# Tuning an antibody against a Rhizobium acylphosphatase

A tryptophan stands out on one strand of this Rhizobium acylphosphatase, flanked by acidic residues and close to a helix rich in leucine and isoleucine. That surface is the site for our antibody Fv. All structures and outcomes here come from computation, with nothing measured at the bench.

Target: MTQRCERMVIDGALDSAALLPWVERHARKLGLEQTVCQADATRLILELTGPEELIDAMEIGCLLGPIDVWVDAIERSVKHG

Starting antibody: VH: EVQLLESGGDLIQPGGSLRLSCAASGVTLSDYHMSWVRQAPGKGLEWVSIIGIGGRIDYADSVKGRFTISRDNSKNTLYLQMHSLRAEDTAVYYCARQVNVFFMDVWGKGTTVTVSS VL: DIVMTQSPSFLSASVGDRVTITCRASQGIRFQLAWYQQKPGKAPKLLIQAAYILKSGVPSRFSGSGSGTEFTLTISSLQPEDFATYYCQQFYKGPLTFGQGTKVEIK

The predicted pose of the binder on its target:
């Protein structure tokens, strides 16, 4: 499995008290290292470290799991540096 | 068991107006994003409109300005108000429960709108 | 708008056959594609979410694969209840768009 460090940007209407706890719990379930870099009502930025396949699963989880938010887009980029 | 039941489809002349209803049971509609999707006779599916949990609304370009999505939480019912109907609006109209704003995991039975002179 | 093109539009198959349906996107959509089944006179039913994830309760003979612009739905051993029309739908970018459908009929 290839280890990656990626930045995941989630844009939308993210005004939900349940969102961050859900995200943290799901990342932990997947065994990913996770840091919340920014979280406001319209944008959530995560740094994720782990196998690329599990980061893919995290993205799918963010699309499918939290039902009380409106996700406009999820973007991923490899963190350089 | 979650069920969605559309009604209000009819035969109507071009330029006419019609209101579709979608009654829900086994689910509280205000807890979900909800959409309308239509299917013209012998054709594929076309997304029409969405209303979000927080009241955010979006429309397909083909219906913008003519259709209005709404819901009445006290009646657990979704609506699609249609004005200035055209022949190309002829379709079976489905209401659907969204998984976020991406795809639809529960669909109603559909109601048929025919726009014809 | 992202155009989704299915092939074939129509296929005839026998019970027990392996069936493959292709969906092509006009631009890359990563894995953000769903598959639906629709029987005559019925509403569509969600089968597959995010290219390869079966919805709960969907038989394991259904599988999805692909990424980017090319996707497949496979039925490993066709059953009588699988004769239907199948639609793909992208959710990468609004507006949500569907393929034109693939009708699977009994040979």

Numbering runs sequentially along each chain. Antibody residues are marked heavy or light, and unmarked residues belong to the target. Each trial mutates the running best and is compared with it.

## Heavy R56V + light Y52F

What happens when CDR-H2 loses an arginine and CDR-L2 a hydroxyl?

Prediction: Computed binding drops sharply. Heavy Arg56 had rested on Trp70 and formed a salt bridge with Asp72, while light Tyr52 only grazed Ile60. The variant has no reliable pose, so contacts cannot tell us which mutation is responsible. Both are dropped.

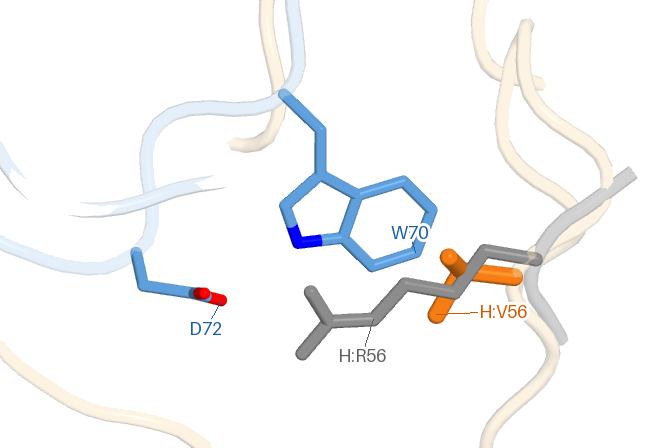
Heavy R56V near Trp70 and Asp72, overlaid on the earlier pose, with the old side chain gray, the new one orange and target residues blue. Here and below, any dashes link polar atoms that lie close in one sampled model; a bond that most other predictions lack is treated as absent in the text.

## Light Y92R

How does arginine fare in place of a CDR-L3 tyrosine?

Prediction: Binding is improved in the model. Light Tyr92 had no stable contact, whereas the arginine pairs with Glu75 and hydrogen-bonds to the Ile74 backbone. Either the new contacts or removal of the ring could be helping. This becomes the running best.

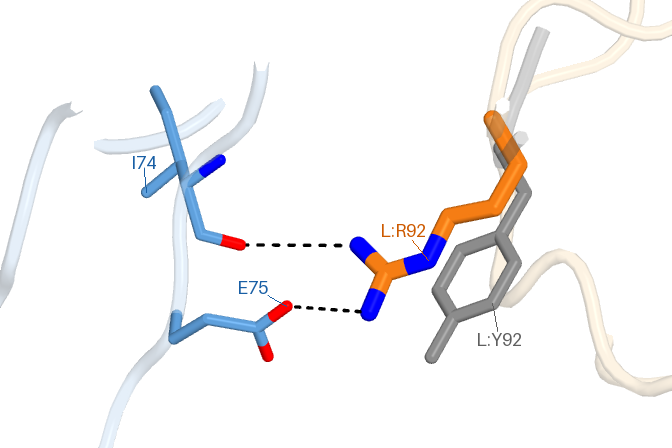
Light Y92R beside Ile74 and Glu75.

## Light G94K

What about lysine for a glycine in the same loop?

Prediction: Computed binding goes up. Light Gly94 made no lasting contact, but lysine reaches Asp72 and forms a salt bridge. Placing a positive charge by this acidic strand residue is the likely benefit, and the mutation stays.

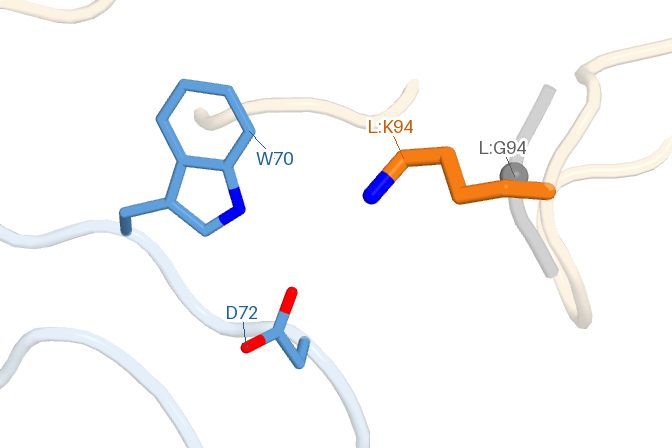
Light G94K with Trp70 and Asp72.

## Heavy V101T

Does swapping a methyl for a hydroxyl matter in CDR-H3?

Prediction: Binding is essentially unchanged in the model. Threonine keeps valine's contact with Trp70 and adds a hydrogen bond to the Val71 backbone. Other contacts come and go, including light Arg92's bond to Ile74, which is lost, so the changes may cancel. Heavy Val101 remains.

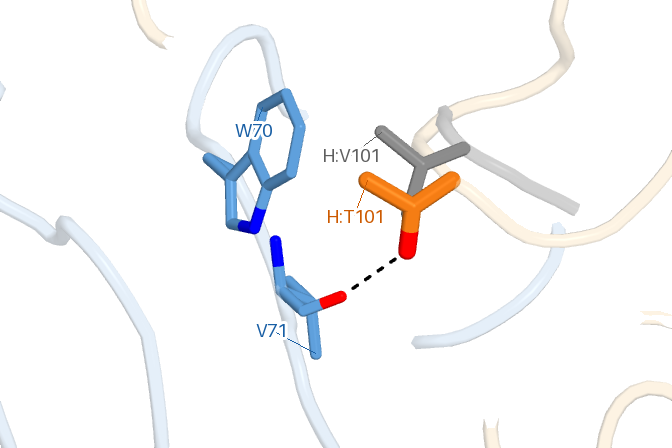
Heavy V101T next to Trp70 and Val71.

## Light F31I

What if a CDR-L1 ring becomes a branched side chain?

Prediction: The antibody is less likely to bind, by the model. Light Phe31 lay across Glu59, Ile60 and Leu63, while isoleucine reaches only Ile60. The broad ring probably covers this helix face better, and it is retained.

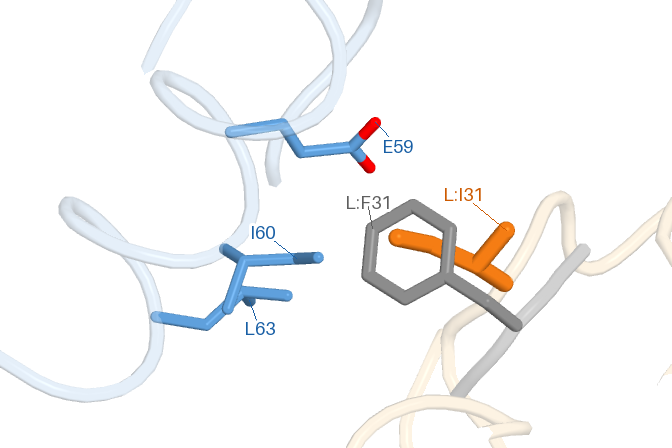
Light F31I against Glu59, Ile60 and Leu63.

## Heavy V99H + heavy V101T

How does the threonine do with a histidine nearby in CDR-H3?

Prediction: The pair improves predicted binding. Heavy His99 keeps valine's contact with Leu64, reaches Ile67 and hydrogen-bonds to the backbone of Leu63 and Leu64. Heavy Thr101 again bonds to Val71. Since threonine alone was neutral, histidine appears to make the difference in this pairing, perhaps by satisfying free carbonyls at the helix end. Both carry forward.

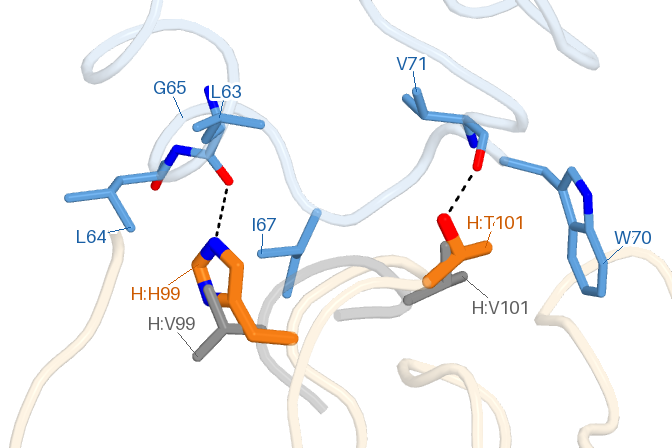
Heavy V99H + V101T among Leu63, Leu64, Ile67, Trp70 and Val71.

## Heavy I50F + heavy I53V

What follows from enlarging one CDR-H2 isoleucine and trimming another?

Prediction: Predicted binding is greatly reduced. Heavy Ile50 had pressed against Trp70, but phenylalanine finds no stable contact. Heavy Val53 touches Trp70 where isoleucine had touched Asp68, and heavy His33 loses its bond to the Val69 backbone. The fit around the tryptophan seems disturbed, though neither mutation can be singled out. Both are discarded.

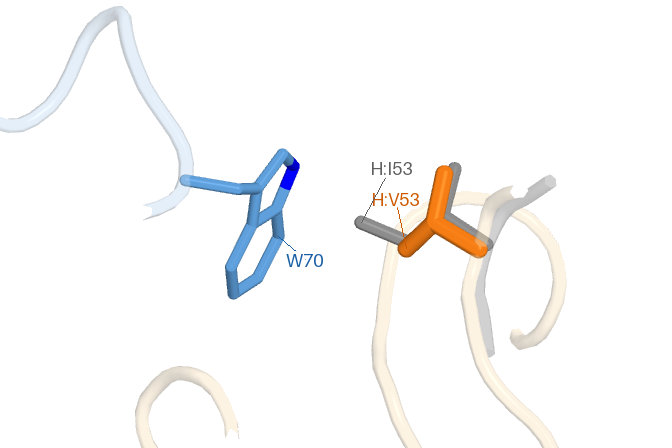
Heavy I53V beside Trp70, with the old antibody overlaid on the new pose.

## Heavy N100L

How does leucine compare with the similarly sized asparagine in CDR-H3?

Prediction: Computed binding goes down. Heavy Asn100 hydrogen-bonded to the backbone of Pro66, Val69 and Val71, whereas leucine simply leans on Asp68. Its hydrocarbon side chain cannot replace the amide as a partner for exposed backbone, which probably explains the loss. Asparagine stays.

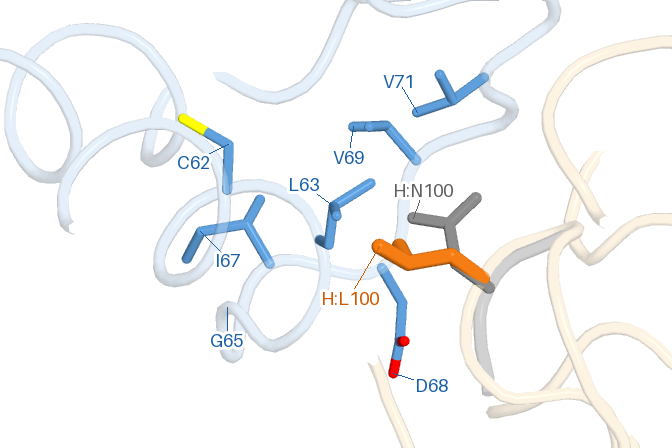
Heavy N100L amid Leu63, Ile67, Asp68, Val69 and Val71.

## Light R92S

What happens if the CDR-L3 arginine shrinks to serine?

Prediction: The model makes this design more likely to bind. The salt bridge to Glu75 disappears and serine makes no stable contact, so the contacts do not explain the gain. That bridge appears dispensable, and light Ser92 joins the running best.

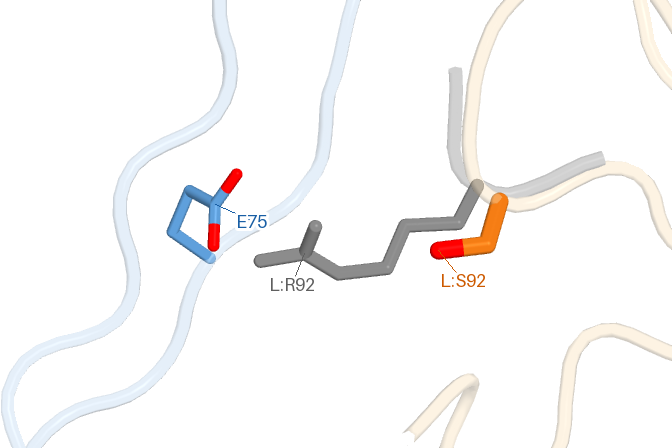
Light R92S near Glu75.

## Heavy R56T + light Y52G

What about threonine and glycine at these CDR-H2 and CDR-L2 positions?

Prediction: Computed binding holds about level. Heavy Thr56 still touches Trp70 but gives up the Asp72 salt bridge, and light Gly52 loses tyrosine's contact with Ile60. Neither original side chain looks essential here, possibly in part because light Lys94 now also pairs with Asp72. The running best stands.

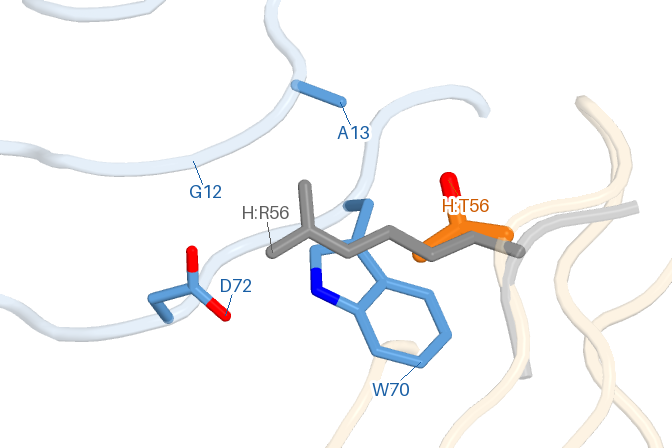
Heavy R56T with Ala13, Trp70 and Asp72.

## Heavy H99Y + light Q32N

How do a larger CDR-H3 ring and a shorter CDR-L1 amide work together?

Prediction: Predicted binding is reduced by a wide margin. Heavy Tyr99 keeps histidine's backbone bond to Leu64 but loses the one to Leu63, and light Asn32 lacks glutamine's bond to Glu59. Heavy Asn100 also loses its bonds to Val69 and Val71. That knock-on disruption may matter most, but either mutation could cause it. Neither is kept.

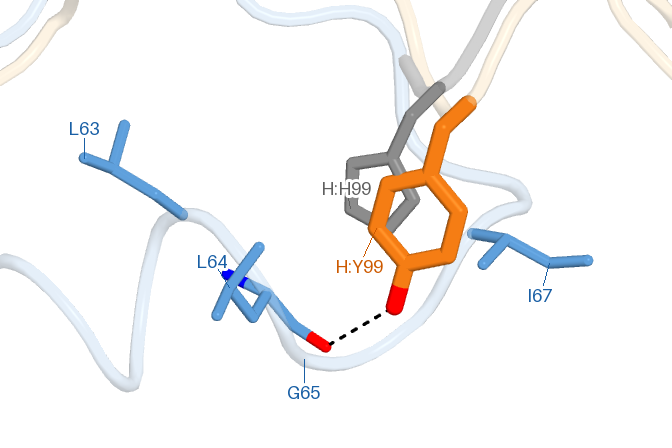
Heavy H99Y by Leu63, Leu64, Gly65 and Ile67.

## Heavy Y32K

What does a positive charge do in CDR-H1?

Prediction: There is little change in computed binding. Heavy Tyr32 only brushed Ile67, and lysine forms a salt bridge with Asp68. Heavy Asn100, however, lets go of Pro66 and Val71, perhaps offsetting the new pairing. Tyrosine remains.

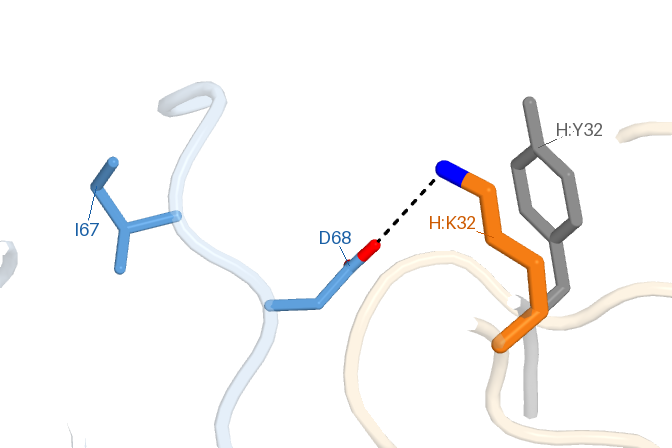
Heavy Y32K near Ile67 and Asp68.

## Heavy H33F + light R30Y

What comes of putting phenylalanine in CDR-H1 and tyrosine in CDR-L1?

Prediction: Predicted binding is improved. Heavy Phe33 trades histidine's bond to the Val69 backbone for packing against Asp68 and Trp70. Light Arg30 had paired with Glu59 but sat near the like-charged Arg76; tyrosine lies along Glu75 and Arg76 and bonds to the latter's backbone. Better packing, relief of repulsion or both may contribute. The pair is adopted.

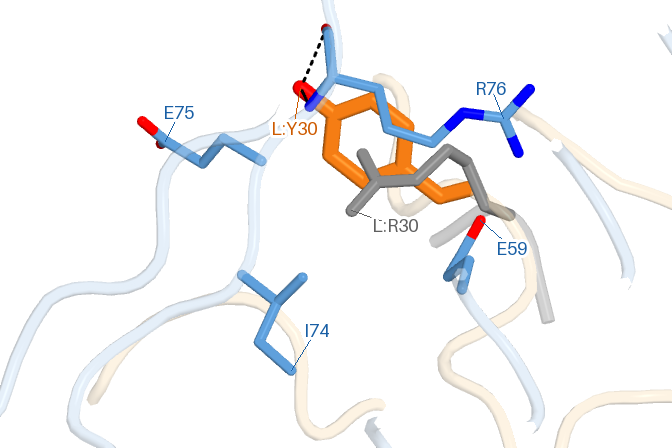
Light R30Y with Glu59, Ile74, Glu75 and Arg76.

## Heavy F33M

Does it matter if that phenylalanine becomes a flexible methionine?

Prediction: The design is about as likely to bind, by the model. Methionine loses the Asp68 contact but still meets Trp70, suggesting that a ring is optional here. Heavy Phe33 is retained.

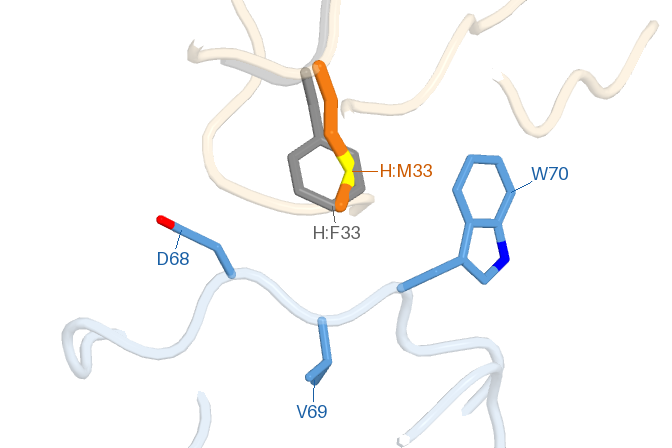
Heavy F33M beside Asp68, Val69 and Trp70.

## Heavy F33Y

And what if the ring gains a hydroxyl?

Prediction: Predicted binding is again effectively unchanged. Tyrosine keeps the Trp70 contact and bonds to the backbone of Val69 and Trp70, but loses Asp68, while heavy Asn100 loses its bond to Ile67. Packing on Trp70, shared with phenylalanine and methionine, may be what counts. Heavy Phe33 stays.

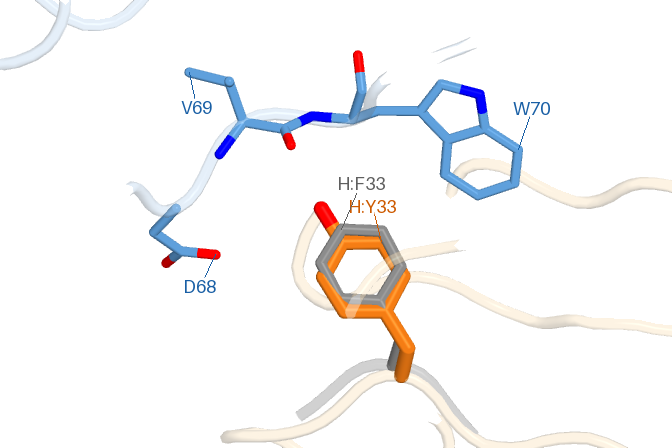
Heavy F33Y beside Asp68, Val69 and Trp70.

## Light S92H

How does histidine compare with serine in CDR-L3?

Prediction: Computed binding stays much the same. Light Ser92 just skimmed Asp72 and Ala73, while histidine lies against Glu75 and hydrogen-bonds to it. As the arginine's replacement suggested, engaging Glu75 from here does not seem to be what drives the outcome. Serine is kept.

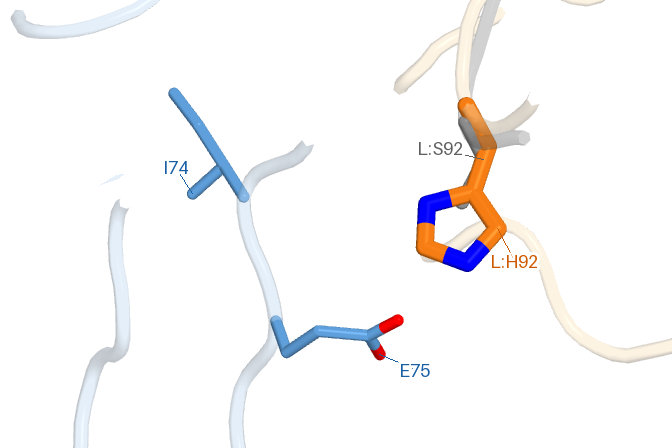
Light S92H near Ile74 and Glu75.

## What this target wants from a binder

The overall best design carries heavy H33F + V99H + V101T and light R30Y + Y92S + G94K. Its modelled interface is confident, and predicted binding is greatly improved over the start.

Final antibody: VH: EVQLLESGGDLIQPGGSLRLSCAASGVTLSDYFMSWVRQAPGKGLEWVSIIGIGGRIDYADSVKGRFTISRDNSKNTLYLQMHSLRAEDTAVYYCARQHNTFFMDVWGKGTTVTVSS VL: DIVMTQSPSFLSASVGDRVTITCRASQGIYFQLAWYQQKPGKAPKLLIQAAYILKSGVPSRFSGSGSGTEFTLTISSLQPEDFATYYCQQFSKKPLTFGQGTKVEIK

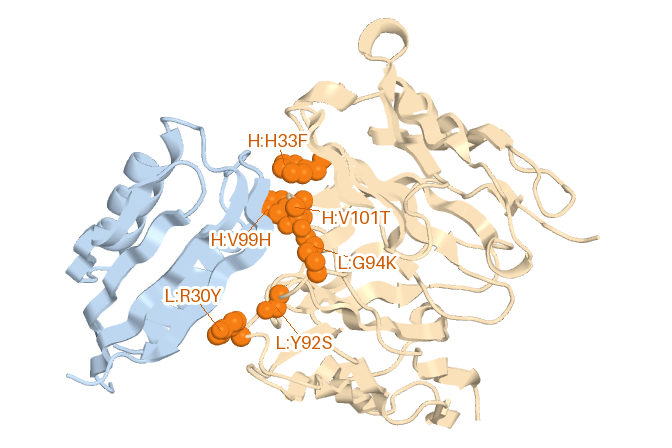
The final complex, with the target pale blue, the antibody pale orange and mutated side chains as orange spheres.

The predictions favor hydrophobic packing around Trp70, from heavy Ile50 and a phenylalanine, methionine or tyrosine at heavy 33. On the helix, they favor light Phe31's broad ring, with heavy Phe102 and Phe103 covering Leu63 and Leu64, although those two are untested.

Exposed backbone from Leu63 to Val71 suits compact polar side chains, namely heavy His99 and Asn100, with heavy Thr101 compatible alongside. Light Lys94 supplies a useful charge at Asp72. The neutral light Tyr30 fits beside Arg76, though it is only tested together with heavy Phe33. At light 92, serine or histidine suffices.

The predictions argue against leucine at heavy 100 and isoleucine at light 31, and most strongly against the pairs heavy I50F + I53V, heavy H99Y + light Q32N and heavy R56V + light Y52F. They also discourage collecting salt bridges for their own sake: the one to Asp68 brings no net gain, and the one to Glu75 can be given up.